Biochemist: The target is a DUF465 domain-containing protein from Mesorhizobium: MATMLENHIAWMKKEVASLADRIRIIEDEEARFYSRHDGEPEVDMTQTFLAENKLKKAELENLLKQYGIG

The starting minibinder is: NNKGKTEIGRWDYTAPKEGKPVLILTIIVLIDEEGNIHVQFKARVLDKKKAKSVLPMFPDIIESFLKKQGLEEFAKQGEEELEKVDKRASQ

This is the structural model for those sequences.
Amino acid sequence: MATMLENHIAWMKKEVASLADRIRIIEDEEARFYSRHDGEPEVDMTQTFLAENKLKKAELENLLKQYGIG
Amino acid sequence: NNKGKTEIGRWDYTAPKEGKPVLILTIIVLIDEEGNIHVQFKARVLDKKKAKSVLPMFPDIIESFLKKQGLEEFAKQGEEELEKVDKRASQ
Repeated sequence: MATMLENHIAWMKKEVASLADRIRIIEDEEARFYSRHDGEPEVDMTQTFLAENKLKKAELENLLKQYGIG
Repeated sequence: NNKGKTEIGRWDYTAPKEGKPVLILTIIVLIDEEGNIHVQFKARVLDKKKAKSVLPMFPDIIESFLKKQGLEEFAKQGEEELEKVDKRASQ
């Protein structure tokens, strides 16, 4: 019981750290990410990925706070 | 080499740093003669040192792509390709 919850919490903490690093790469190191599908024009996906990472991180942080961890 | 498979989609994800391409991940979706879907992940490391700095974003890029396409079953293949990239960038 607690072992399964503990494993899920550990995963969430690890994912939060990974998301923070991904956000830092874009914001602090100014990395940019582009997507091109076949012959279509290239799309700058940087802000899309940044927004997705920030949303995921905030959601996981909120879940961790609900479990009194964070 | 895609013998017996037809390419039905190709995406290039390019990670430039300081305006130059550093790492290109190509994702290719194919269908075989039986109608089964296959996915290939191919990476080109254009700058070993700088590729390591952008590599942490690529698990998220692959996850986002696979979710959008309904192809989450191919996540392990993507992880395996990123492990190869990490090894190549460390040579």

Structural biologist: All structures and binding effects here are predicted; none come from measurements.

Biochemist: How does the binder substitution D60Y alter the interaction?

Structural biologist: The predicted interaction is greatly diminished. Asp60, in the binder's first helix, forms salt bridges with target Arg22 and Lys56. Tyrosine removes that charge, which may matter here, but the mutant has no reliable pose to inspect.

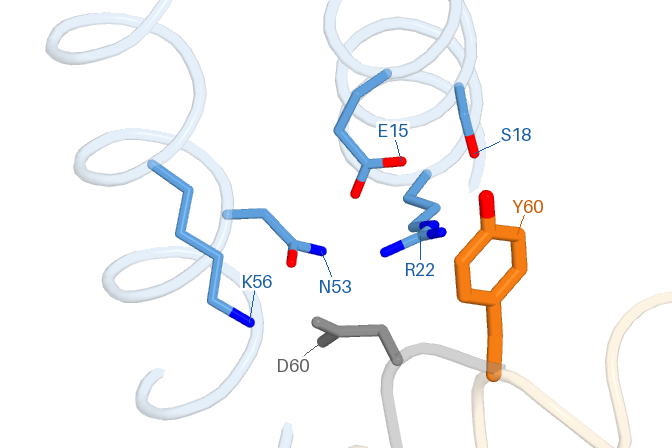
D60Y near target Arg22 and Lys56, with the old side chain gray, the new one orange and target residues blue. Only one of the repeated predictions is pictured each time, with dashes for its possible hydrogen bonds; the description keeps to bonds found in a majority of the models.

Biochemist: Is F58I a stronger or weaker binder than the current lead?

Structural biologist: Much weaker, by prediction. Binder Phe58, in the same helix, rests against target Phe33. The mutant cannot be placed with confidence; perhaps branched isoleucine is a poor substitute for ring-to-ring packing.

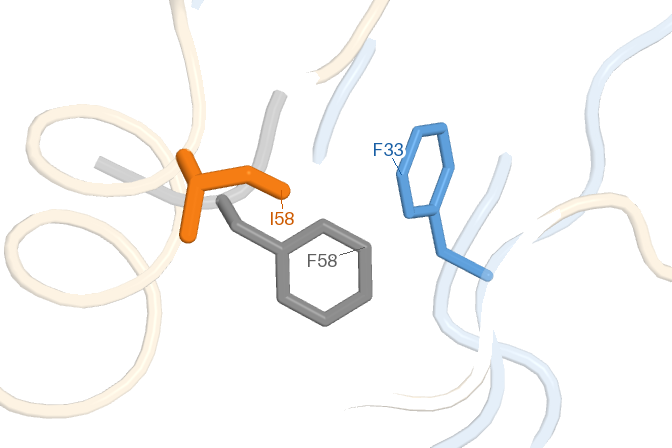
F58I beside target Phe33.

Biochemist: Would you expect Y13N to destabilise the complex?

Structural biologist: Yes, severe destabilisation is expected. Tyr13, on the binder's first strand, lies against target Ser35. Asparagine offers less packing surface and generally suits strands less well, though without a dependable pose either explanation is tentative.

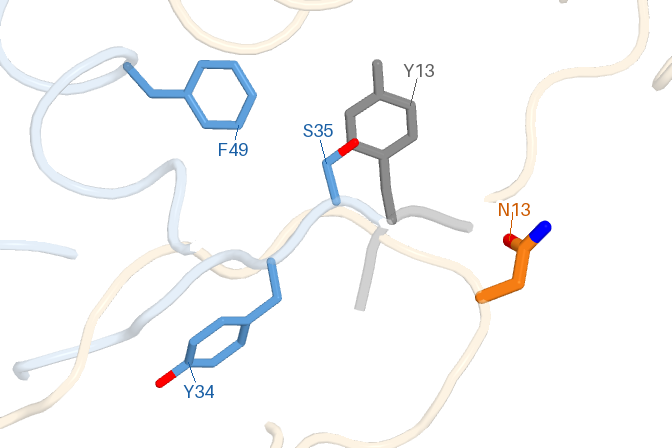
Y13N with target Tyr34, Ser35 and Phe49.

Biochemist: Does F58V improve on the current lead?

Structural biologist: No, predicted binding declines sharply, and the pose is uncertain. Like isoleucine, valine is branched and lacks a ring, suggesting that an aromatic side chain here suits target Phe33.

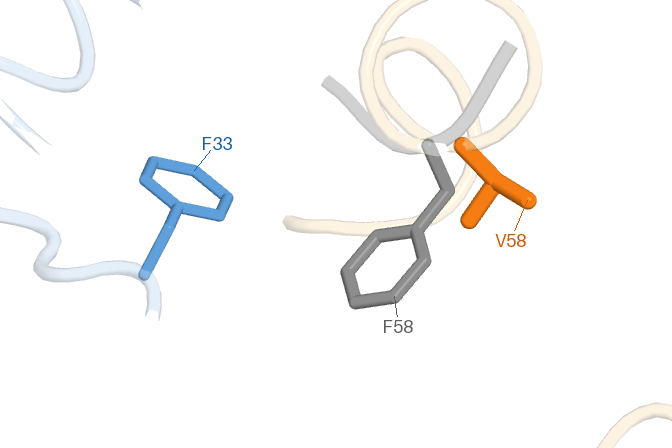
F58V beside target Phe33.

Biochemist: Might R10A with P56I bind more poorly?

Structural biologist: Yes, far poorer binding is expected. Binder Arg10 hydrogen-bonds through its backbone to target Asp38, while the binder's helical Pro56 only grazes target Asp21 and Arg22. No trustworthy arrangement emerges for the mutant, and neither substitution can be blamed separately.

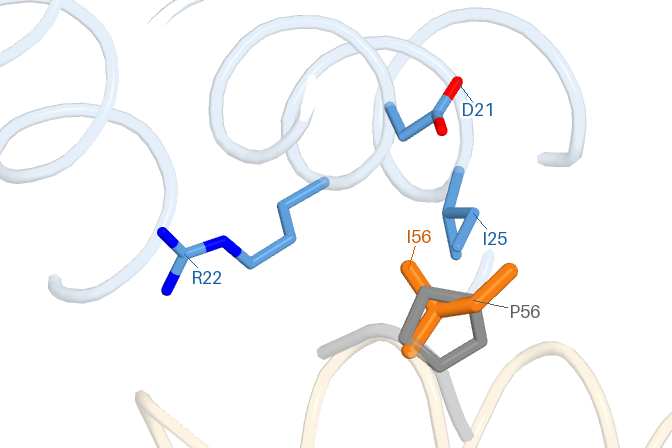
P56I near target Asp21, Arg22 and Ile25.

Biochemist: Consider A15L with M57Y. Does the pair raise, lower or preserve binding?

Structural biologist: It lowers predicted binding greatly. Binder Ala15 touches target Phe33, and binder Met57 fits against target Arg22, Phe33 and Phe49. Larger side chains might crowd this shared patch, but their placement is unresolved.

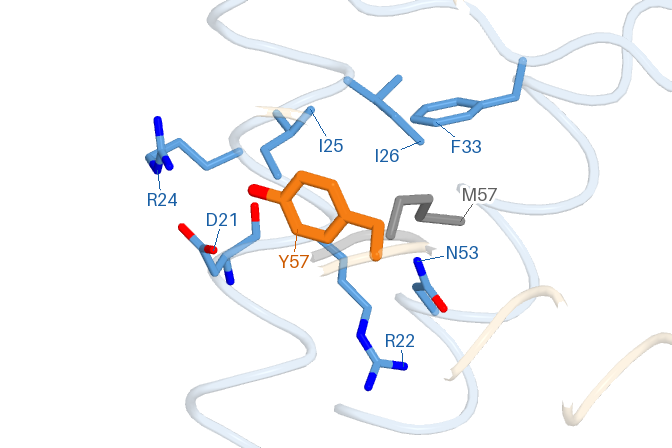
M57Y among target Arg22, Ile25, Ile26 and Phe33.

Biochemist: What does E63H do to the interaction?

Structural biologist: The modelled interaction is much diminished, with no convincing pose. The binder's helical Glu63 only brushes target Lys56. Losing a negative charge near lysine might contribute, but so marginal a contact hardly explains the effect.

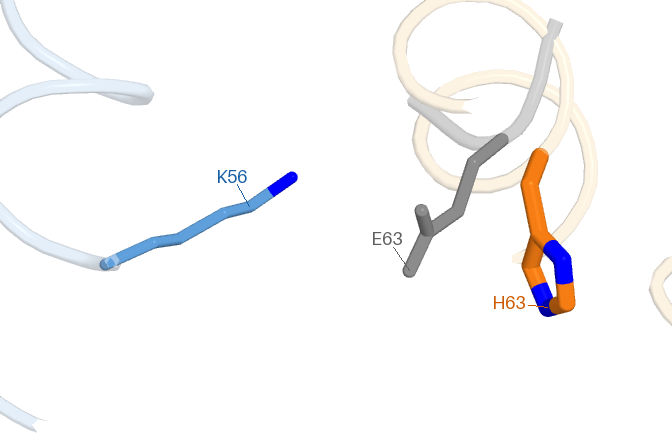
E63H near target Lys56.

Biochemist: Is D60Y with S90N stronger or weaker than the current lead?

Structural biologist: Far weaker in the predictions, again without a settled pose. Binder Ser90, in the second helix, has no persistent target contact. Replacing it does not rescue D60Y, which gives up the salt bridges to target Arg22 and Lys56.

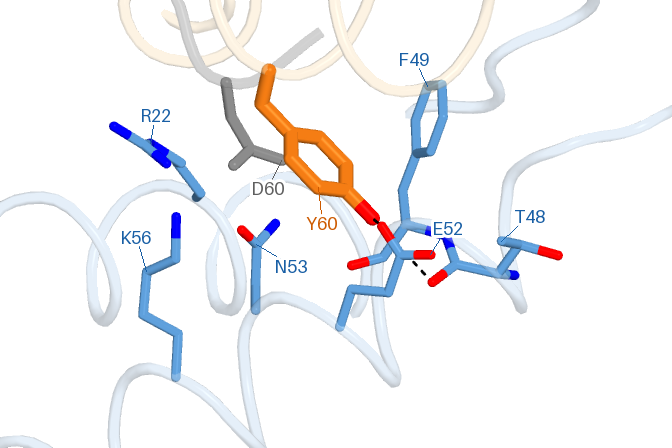
D60Y with target Arg22, Phe49, Glu52 and Lys56.

Biochemist: Would R10F destabilise the complex?

Structural biologist: Yes, it is predicted to be greatly destabilised, leaving the binder's position unclear. Binder Arg10 bonds to target Asp38 through backbone atoms, which phenylalanine also has, so those bonds don't explain the loss. Positive charge near that aspartate may matter.

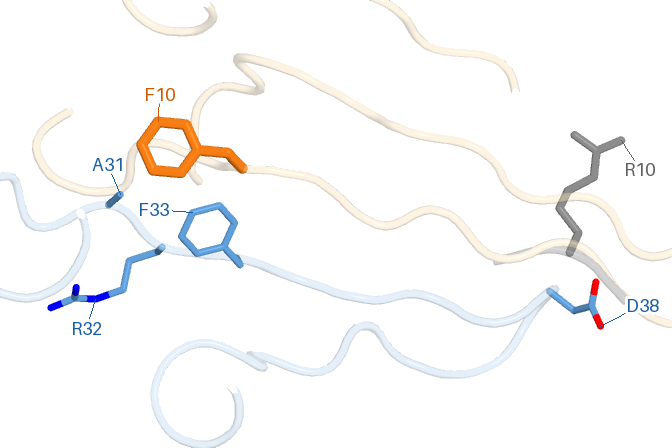
R10F with target Arg32, Phe33 and Asp38.

Biochemist: Compared with the current lead, does D12L improve binding?

Structural biologist: No, computed binding declines. Binder Asp12 holds target Arg36 through a backbone hydrogen bond and a salt bridge. Leu12 instead pairs with target Tyr34 as the pose shifts: binder Arg10 moves from target Asp38 to Arg36, and binder Trp11 leaves target His37. The salt bridge may help keep the strands in register. The starting design remains the current lead.

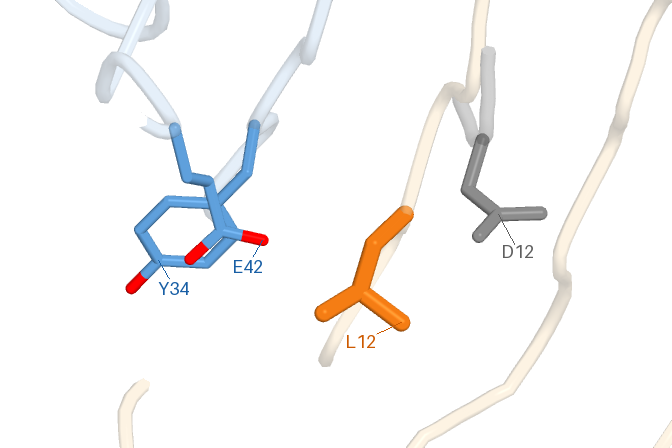
D12L with target Tyr34 and Glu42.

Biochemist: Might S64R bind more poorly?

Structural biologist: No, it is predicted to bind better. Ser64, in the binder's first helix, makes no lasting target contact. Arginine reaches target Phe49 and Glu52, packing against both and forming a salt bridge with the glutamate. Its length and charge probably account for the gain, and this mutant becomes the current lead.

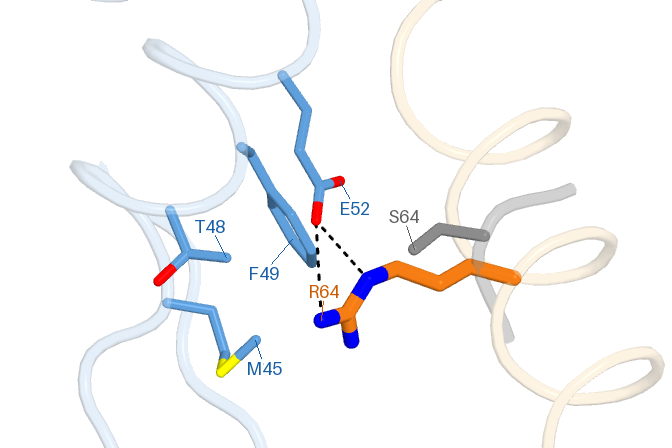
S64R near target Phe49 and Glu52.

Biochemist: Consider adding F58Y. Does it raise, lower or preserve binding?

Structural biologist: It raises predicted binding and is carried forward with S64R. Tyrosine keeps an aromatic ring against target Phe33. Elsewhere, binder Pro56 gains contacts with target Arg22 and Ile25, and binder Lys17 hydrogen-bonds to the backbone of target Glu29, although binder Pro16 loses its backbone bond to target Arg32. The benefit may come from these adjustments, since the added hydroxyl has no evident target partner.

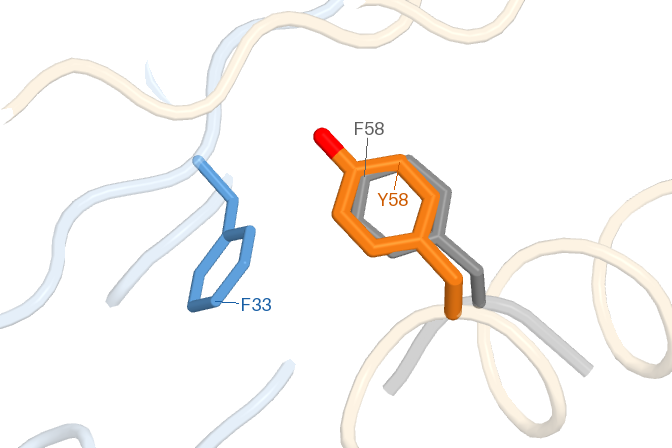
F58Y beside target Phe33.

Biochemist: How does P59A alter the interaction?

Structural biologist: The computed interaction is greatly diminished, so the current lead stays. Binder Pro59 only skims target Arg22, and alanine makes no stable contact. However, the contacts just gained by binder Lys17 and Pro56 disappear. Proline may shape the helix so that other residues meet the target.

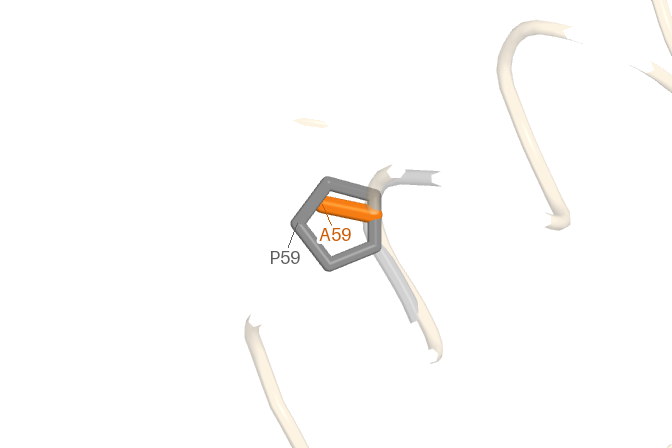
P59A in the binder.

Biochemist: Is P16R with D60Y stronger or weaker than the current lead?

Structural biologist: Stronger, by prediction, and both substitutions are kept. Binder Pro16 lies against target Arg32 and Tyr34. Arginine retains the Tyr34 contact, restores the backbone bond to Arg32 and adds a salt bridge to target Glu42. Binder Tyr60 gives up aspartate's salt bridges, but nestles against target Arg22, Phe49 and Asn53 and hydrogen-bonds to target Glu52. Nearby, binder Met57 trades target Phe49 for Ile26.

D60Y fares badly in the starting design, so its effect may depend on P16R, S64R or F58Y, or P16R may simply outweigh its cost. Neither substitution earns the credit alone.

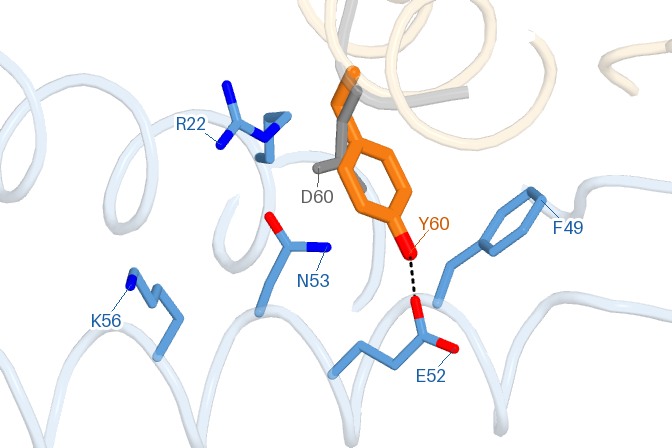
D60Y among target Arg22, Phe49, Glu52 and Asn53.

Biochemist: Would you expect D12E to destabilise the complex?

Structural biologist: No, predicted stability stays about the same. Glutamate preserves the backbone bond, packing and salt bridge with target Arg36. Set beside D12L, this suggests that charge matters more than exact length. The current lead keeps Asp12.

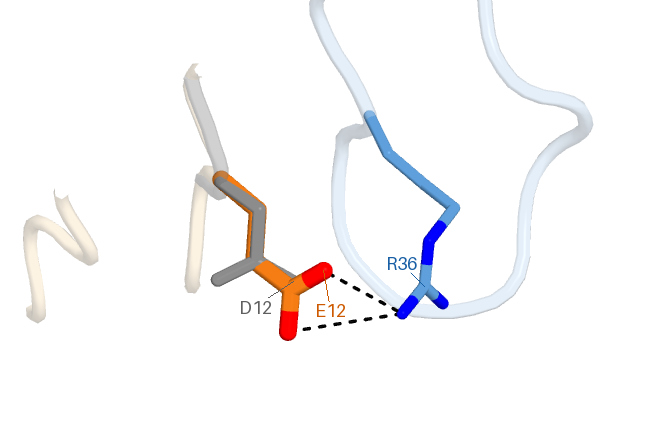
D12E beside target Arg36.

Biochemist: Does R10K with V54A improve on the current lead?

Structural biologist: No, modelled binding is on a par, and neither is kept. Binder Lys10 retains the backbone bonds to target Asp38, and binder Ala54 touches target Phe33 as valine does. Unlike alanine or phenylalanine at binder position 10, lysine conserves positive charge, which may explain why it is tolerated.

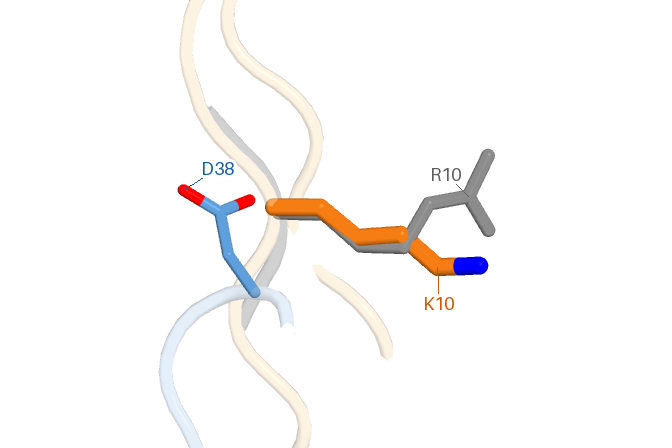
R10K beside target Asp38.

Biochemist: Which design comes out best overall?

Structural biologist: The one carrying P16R, F58Y, D60Y and S64R, predicted to bind far better than the start: NNKGKTEIGRWDYTARKEGKPVLILTIIVLIDEEGNIHVQFKARVLDKKKAKSVLPMYPYIIERFLKKQGLEEFAKQGEEELEKVDKRASQ

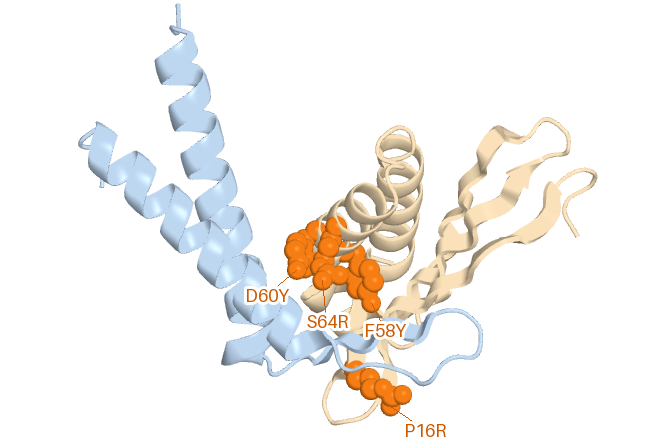
The final complex, with the target pale blue, the binder pale orange and side chains that differ from the start as orange spheres.

Biochemist: What does this target want from a binder?

Structural biologist: The predictions favor a strand paired backbone to backbone with target Arg32, Tyr34, Arg36 and Asp38. Along that binder strand, they favor a positive residue at 10, an acidic one at 12 facing target Arg36, and tyrosine at 13.

They also favor a helix covering target Phe33 and Phe49, with binder Met57 and Ile61 supplying hydrophobic packing, an aromatic residue at 58, proline at 59, and arginine at 64 reaching target Glu52. Binder Arg16 and Tyr60 are supported only as a pair, with Tyr58 and Arg64 present.

They argue against branched aliphatic residues at binder position 58, leucine at 12, asparagine at 13, phenylalanine at 10, and enlarging 15 and 57 together. Binder Pro59 and Glu63 also deserve caution: despite scant target contact, the substitution tried at each carries a large predicted cost.